Engineer: The target is the HigA family addiction module antidote protein from Dyella.

Target sequence: MDPSQPLRAPGDILLHAYLIPNALNPAQLARRTGIPSNQIKAFIADTHPITAKIAIRLSLAFDTTAFYWLALQARYDLERAKPVVRAYRPLVD

Starting binder: SEELEEQLILYLYIRAYVQEAIDVLISTGKPESEKALRQLKAAYARLTMLIKETEAAIAEEEAQ

Predicted structure:
């Protein structure tokens, strides 16, 4: 893995690694998982995080673990928080 | 080291998300969820071990 690559949002991974390769659109995934289609679109647009209930439902649809989705979301959330934390550190003369 | 502290924070984030999912599965109690529950509990245990090891490494660095 190239450590210099930016972290991808979990919804971007859902679209490009799972939906497109399986010829699925959000409506088809909604029927398979019980997740509302507009919420799936929100994951893809990165306007809503993948929650615990969603991670469980995705794991059933794609034969992944729920842990896989939770780890993707947690890592993404932490990475987005780092620039704010570092910018807040006081300067030392 | 800053790397060890970042590693610790990452493990804590992941474990918190895993705990929430475990709570959801326990509350539903569905049989089809038992495999996912076992996998998440195992992941929680592994993360707890990694957290303790990372904390110990940080403590050892501070004692040096």
């Amino acid at each position: 893995m190239d450590p210099s690559q930016p972290l991808r949002a979990p919804g971007d991974i859902l679209l490009h690694a799972y939906l497109i390769p399986n010829a699925l659109n959000p409506a088809q995934l909604a029927r398979r998982t019980g997740i509302p289609s507009n919420q799936i679109k929100a994951f893809i647009a990165d306007t809503h995080p993948i929650t615990a209930k969603i991670a469980i439902r995705l794991s059933l649809a794609f034969d992944t673990t729920a842990f896989y989705w939770l780890a993707l979301q947690a890592r993404y959330d932490l990475e987005r928080a780092k620039p704010v934390v570092r910018a807040y550190r006081p300067l030392v003369d | 080291s800053e790397e060890l502290e970042e590693q610790l924070i990452l493990y804590l984030y992941i474990r918190a998300y895993v705990q929430e999912a475990i709570d959801v599965l326990i509350s539903t109690g569905k049989p089809e969820s038992e495999k996912a529950l076992r996998q998440l509990k195992a992941a929680y245990a592994r993360l707890t071990m990694l957290i303790k090891e990372t904390e110990a490494a940080i403590a050892e660095e501070e004692a040096q």

Analyst: All structures and outcomes here are computed predictions, untested by experiment.

Engineer: The first mutant changes binder Glu6 to Ile, Tyr13 to Phe and Tyr17 to Trp. On the target, the glutamate grazes Lys82 and Arg86, the first tyrosine rests on Asp77 and Leu78, and the second meets Leu70, Gln73 and Ala74 and hydrogen-bonds to Asp77. Does it attach better?

Analyst: No, it is predicted to attach less well, so the start remains the running best. No reliable pose emerges. Losing the hydrogen-bonding hydroxyl of binder Tyr17 may matter, but the three mutations cannot be separated.

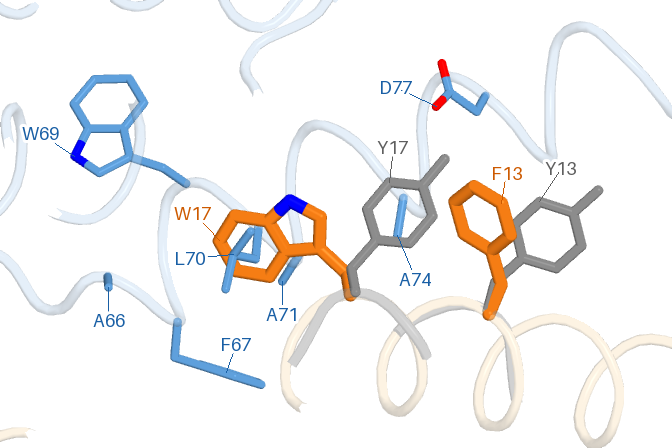
Tyr17 to Trp and Tyr13 to Phe are overlaid on the earlier pose near target Phe67, Leu70, Ala74 and Asp77, with old side chains gray, new ones orange and target residues blue. Here and below, any dashes link polar atoms that lie close in one sampled model; the discussion ignores those that don't recur across predictions.

Engineer: What does Tyr13 to Leu alone do to engagement? That ring, in the binder's first helix, lies against target Asp77 and Leu78.

Analyst: Predicted engagement is much stronger, and this becomes the running best. The leucine settles on target Ala74, which binder Leu10 now also reaches. A smaller side chain probably lets the helices sit closer.

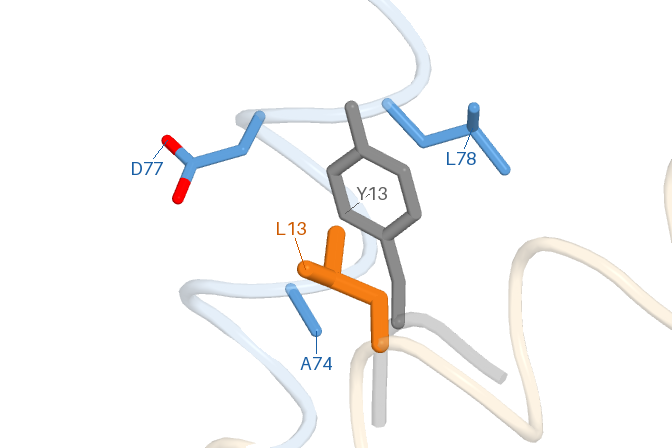
Tyr13 to Leu is shown beside target Ala74, Asp77 and Leu78.

Engineer: Binder Glu20 only brushes target Ala52. Will Glu20 to Val bind worse?

Analyst: Yes, far worse in the prediction, with no dependable pose. So light a contact hardly explains that, though valine is less suited to helices and to water than glutamate.

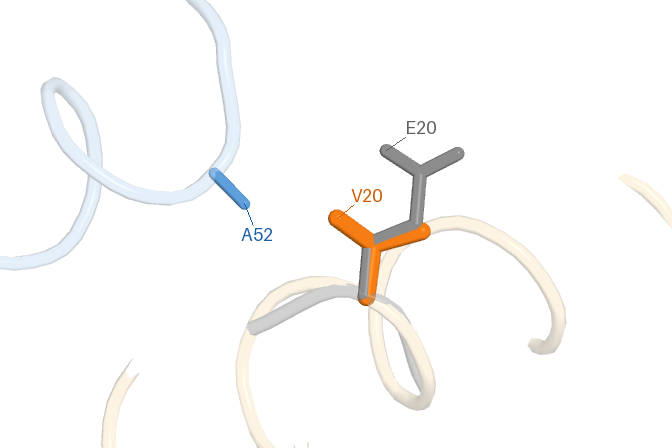
Glu20 to Val is overlaid on the earlier pose near target Ala52.

Engineer: Binder Ala21 sits against target Ile56. Does Ala21 to Met improve attachment?

Analyst: No, modelled attachment is far poorer, and the binder's placement becomes uncertain. There is probably too little room for a long side chain.

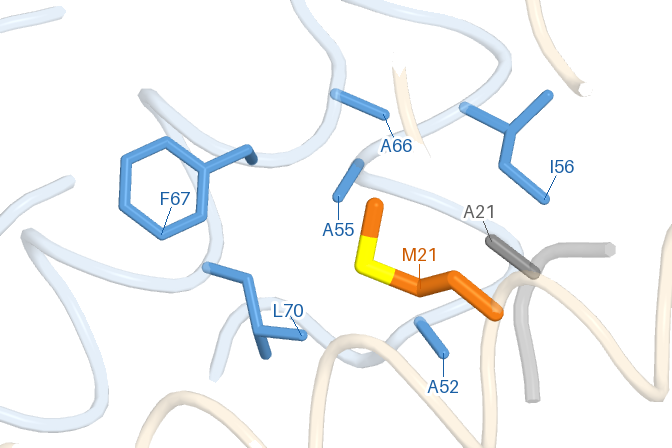
Ala21 to Met appears among target Ala52, Ile56, Phe67 and Leu70.

Engineer: Consider binder Leu10, Ile14 and Leu25 all changed to Ala. The first touches target Ala74, Arg75 and Leu78, the second Phe67, Ala71 and Ala74, and the third Ile56. What happens to engagement?

Analyst: It is expected to be much weaker, with no trustworthy pose. Removing so much hydrophobic surface at once is the likely cause, but no single position can be blamed.

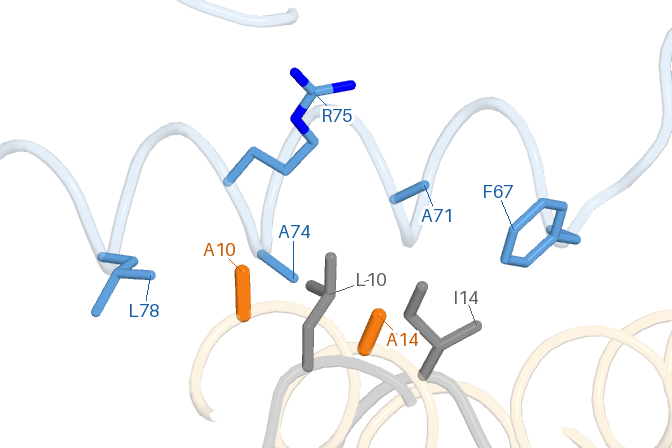
Leu10 to Ala and Ile14 to Ala are shown with target Phe67, Ala71, Ala74, Arg75 and Leu78.

Engineer: Will Leu25 to Glu, at that contact with target Ile56, bind worse?

Analyst: Yes, computed binding is far worse. The glutamate still lies on target Ile56, while binder Ala21 loses its contact there. Holding a charge against a hydrophobic side chain is probably costly.

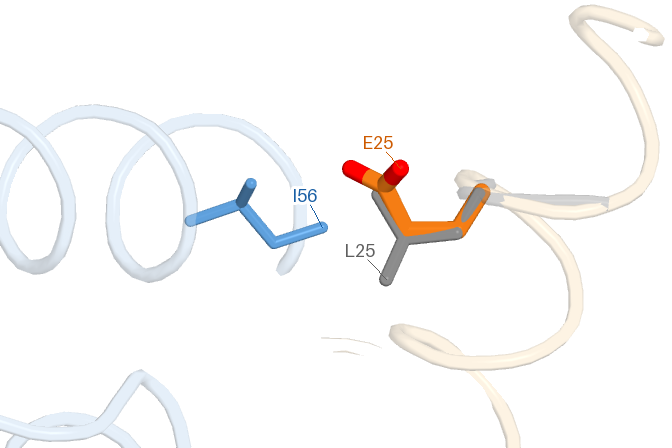
Leu25 to Glu is shown next to target Ile56.

Engineer: Back at the light contact with target Ala52, does the binder attach better after Glu20 to Trp?

Analyst: No, it is predicted to attach less well, even though the ring rests on target Thr51 and Ala52. Since valine also loses, this position may prefer a polar side chain.

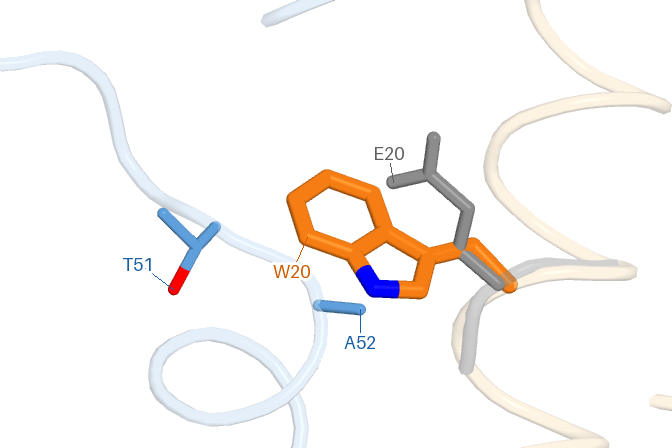
Glu20 to Trp is shown with target Thr51 and Ala52.

Engineer: Binder Leu13 rests on target Ala74. What do you predict for Leu13 to Ile?

Analyst: Much weaker predicted engagement. Isoleucine touches target Ala74 and also Leu78, so lost contact is not the explanation. Its branch next to the backbone may fit this helical site poorly.

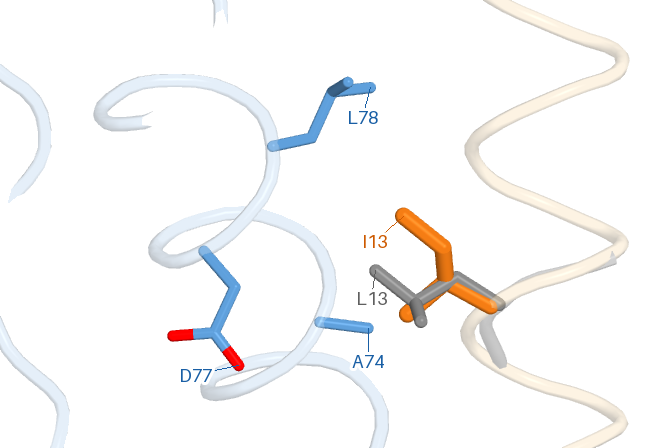
Leu13 to Ile appears beside target Ala74, Asp77 and Leu78.

Engineer: The next mutant combines Ile9 to Asp, Val18 to Met and, in the second helix, Gln39 to Asn. The original residues meet target Leu78, Phe67 and, faintly, Thr65, respectively. Is binding worse?

Analyst: Yes, it is modelled as far worse, without a settled pose. A charge beside target Leu78 or crowding at Phe67 could be responsible, but neither is tested alone.

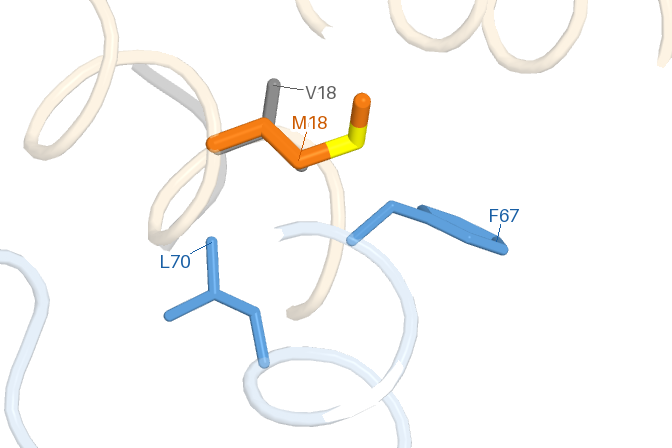
Val18 to Met is shown with target Phe67 and Leu70.

Engineer: In the running best, Glu6 forms a salt bridge with target Lys82. Does Glu6 to Val attach better?

Analyst: No, predicted attachment is about as before, so the glutamate stays. Valine just skims target Leu78 and Lys82, which suggests the salt bridge contributes little.

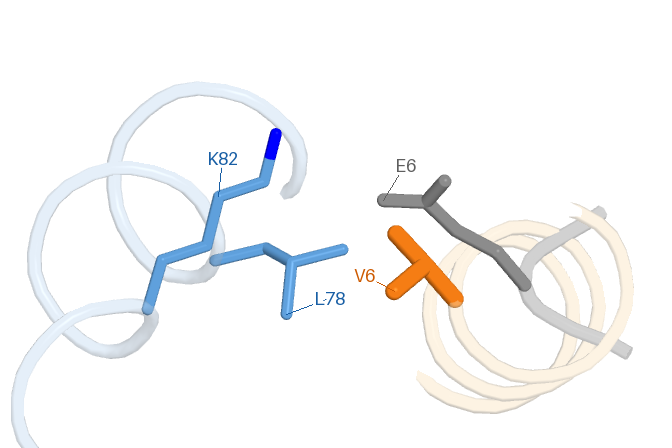
Glu6 to Val is shown near target Leu78 and Lys82.

Engineer: Binder Ile14 lies against target Phe67, Ala71 and Ala74. How does Ile14 to Met affect engagement?

Analyst: It is predicted to be much stronger, and Met14 joins Leu13 in the running best. Methionine keeps target Phe67 and Ala71 and trades Ala74 for Arg75, while binder Ala21 leaves target Ile56. A flexible, unbranched chain probably follows this surface better.

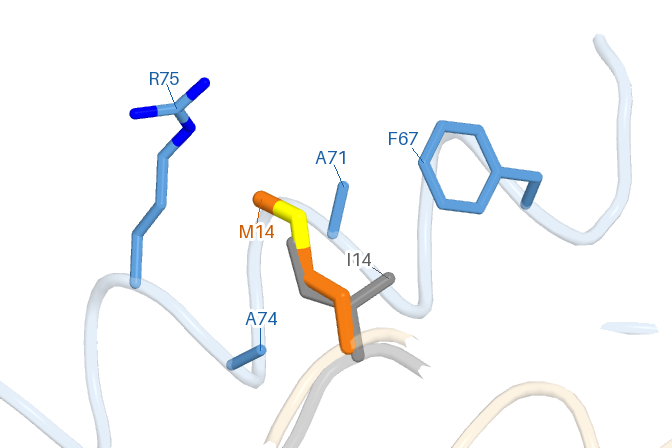
Ile14 to Met appears among target Phe67, Ala71, Ala74 and Arg75.

Engineer: Binder Tyr17 covers target Leu70, Gln73 and Ala74 and hydrogen-bonds to Asp77. Will Tyr17 to Met bind worse?

Analyst: Yes, far worse by prediction, and no reliable pose remains. Methionine offers neither the flat ring nor the hydroxyl, and this site may need both.

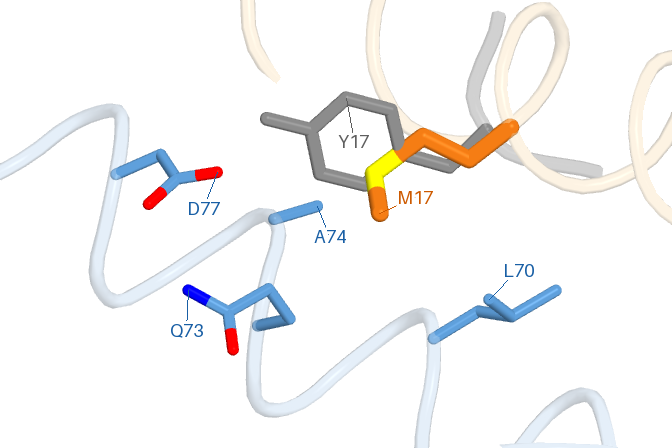
Tyr17 to Met is shown with target Leu70, Gln73, Ala74 and Asp77.

Engineer: Does Leu25 to Ala by itself, shortening the side chain on target Ile56, improve attachment?

Analyst: No, computed attachment is about the same, and the running best stands. Alanine only grazes target Ile56. Binder Ala21 gains target Ala52, and binder Leu40 loses target Phe67. The leucine's bulk seems dispensable.

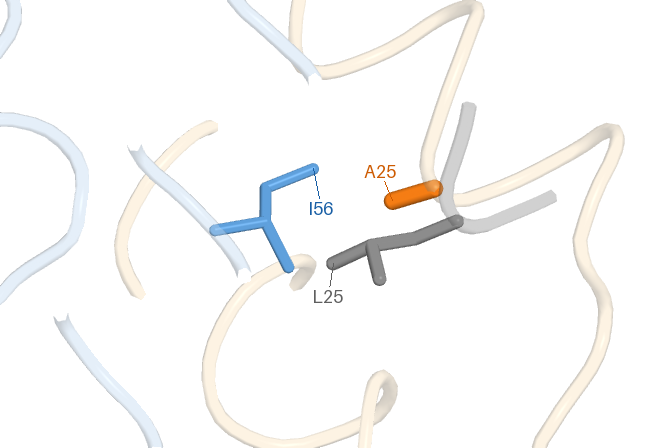
Leu25 to Ala is shown beside target Ile56.

Engineer: Binder Met14 touches target Phe67, Ala71 and Arg75. What follows from Met14 to Trp?

Analyst: Much weaker engagement is expected, with no convincing placement. The rigid double ring is probably too large for the space that methionine fills.

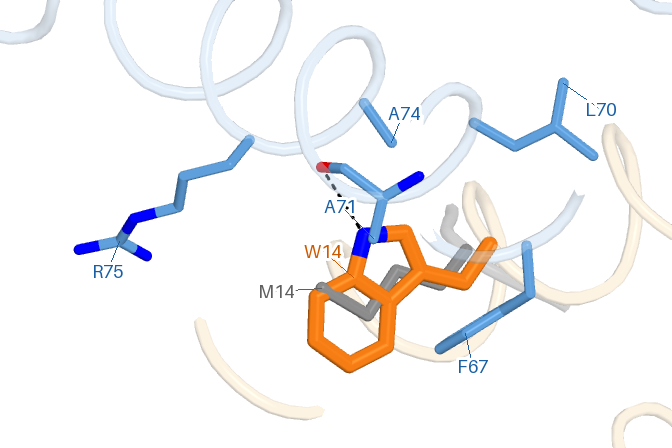
Met14 to Trp appears among target Phe67, Leu70, Ala71, Ala74 and Arg75.

Engineer: Now take Leu25 to Ala with Thr28 to Glu in the first helix and Ser33 to Tyr in the second. The leucine contacts target Ile56, and the other two have no steady partner. Does this mutant bind worse?

Analyst: No, it is predicted to bind better, and all three mutations enter the running best. Binder Glu28 forms a salt bridge with target Lys53, and binder Tyr33 covers target Ile56 and Leu60. The alanine again grazes target Ile56, with the same shifts at binder Ala21 and Leu40, and binder Lys30 now lies near the similarly charged target Arg57. Since Leu25 to Ala alone changes little, the gain probably involves one or both of the other mutations.

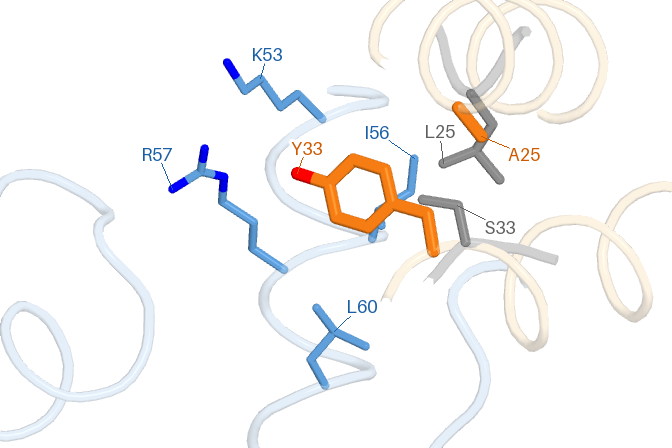
Ser33 to Tyr and Leu25 to Ala are shown with target Lys53, Ile56, Arg57 and Leu60.

Engineer: Binder Ala25 scarcely reaches target Ile56. Does Ala25 to Trp attach better?

Analyst: No, modelled attachment is poorer. Tryptophan lies on target Ile56, but binder Val24 loses that contact, and binder Lys30 moves away from target Arg57. The large ring may displace its neighbours.

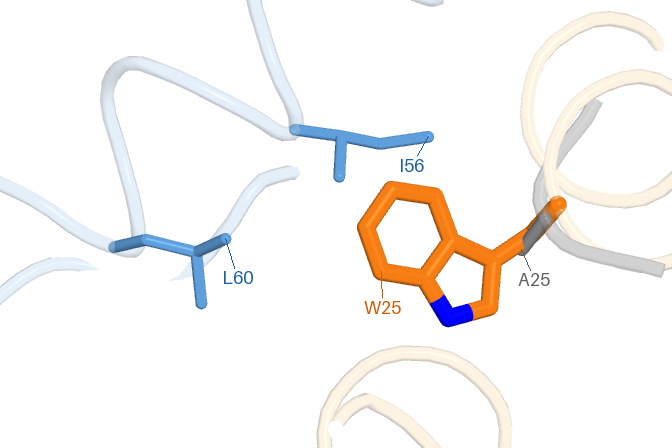
Ala25 to Trp is shown near target Ile56 and Leu60.

Engineer: What do Val18 to Ala, Lys30 to Glu and Ala36 to Val do together? The valine touches target Phe67, the lysine sits in the binder's loop near target Arg57, and the alanine brushes target Ile56 and Ser59.

Analyst: Predicted engagement is essentially unchanged, so none is kept. Binder Ala18 still meets target Phe67, as binder Leu40 now does, the new valine rests on target Ile56, and the like-charge pairing disappears. These effects may be small or may cancel.

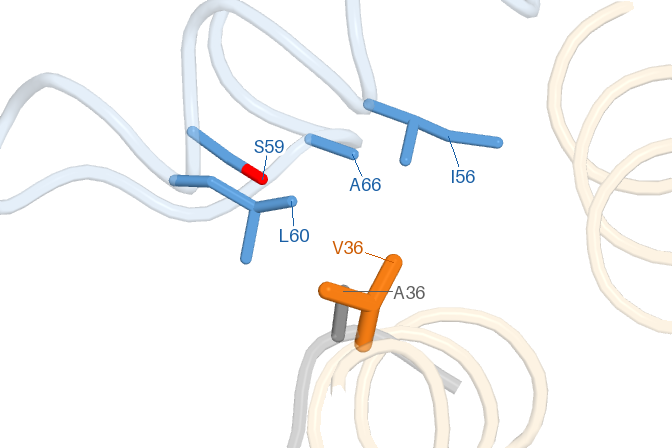
Ala36 to Val appears with target Ile56, Ser59, Leu60 and Ala66.

Engineer: Binder Leu10 lies across target Ala74, Arg75 and Leu78. Will Leu10 to Ala bind worse?

Analyst: No, about equally in the prediction, and the leucine stays. Alanine keeps only a faint touch on target Leu78, so neighbouring binder residues may be enough to hold this stretch.

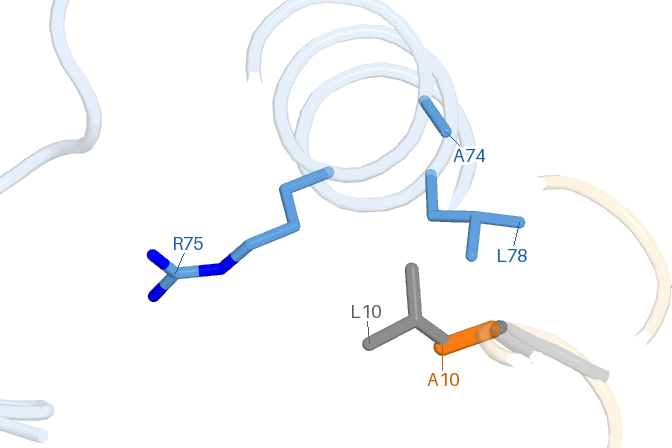
Leu10 to Ala is shown with target Ala74, Arg75 and Leu78.

Engineer: Does Lys30 to Ala, removing the positive charge near target Arg57, improve attachment?

Analyst: No, computed attachment is about as before, and the mutation is not kept. Alanine makes no steady target contact. Any repulsion from the lysine is probably mild.

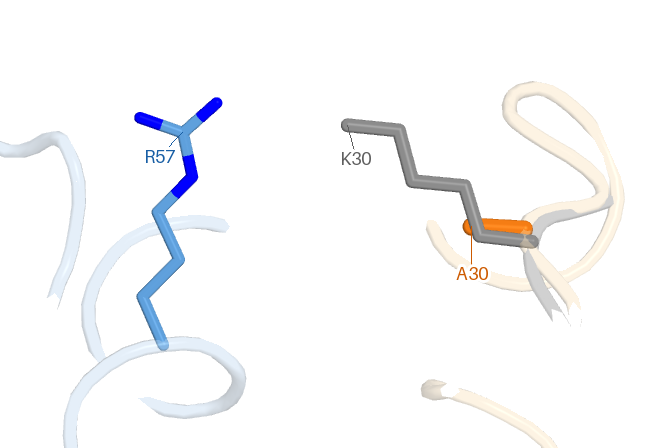
Lys30 to Ala is shown near target Arg57.

Engineer: Which design is best overall?

Analyst: The one carrying Tyr13 to Leu, Ile14 to Met, Leu25 to Ala, Thr28 to Glu and Ser33 to Tyr. It is predicted to bind far better than the start, with a confidently modelled interface.

Its sequence is: SEELEEQLILYLLMRAYVQEAIDVAISEGKPEYEKALRQLKAAYARLTMLIKETEAAIAEEEAQ

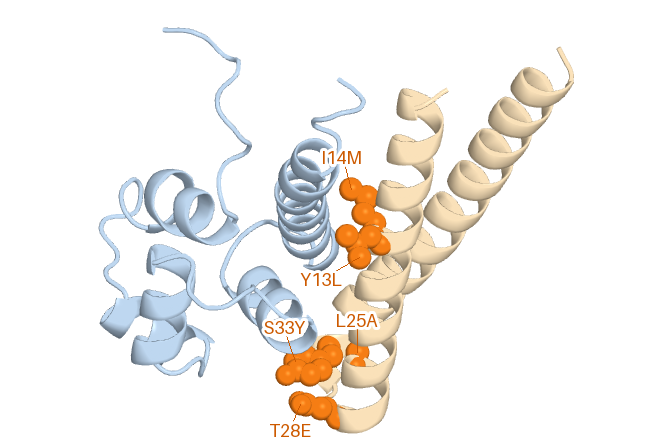
The final complex is shown with the target pale blue, the binder pale orange and side chains that differ from the start as orange spheres.

Engineer: What does this target want from a binder?

Analyst: The predictions favor a closely fitting, mostly hydrophobic helix face centred on binder positions 13, 14 and 17. That means leucine at 13 against target Ala74, flexible methionine at 14 against target Phe67, Ala71 and Arg75, and tyrosine at 17 hydrogen-bonded to target Asp77. Further along, they favor keeping glutamate at 20 and a small alanine at 21. They also favor, as a set, alanine at 25, glutamate at 28 facing target Lys53, and tyrosine at 33 over target Ile56 and Leu60.

Binder positions 6, 10 and 30 each tolerate a smaller, uncharged side chain. The predictions argue against isoleucine or tyrosine at 13, tryptophan at 14, replacing the tyrosine at 17, hydrophobic residues at 20, bulk at 21, and a negative charge or large ring at 25. On this surface, fit appears to matter more than added contact.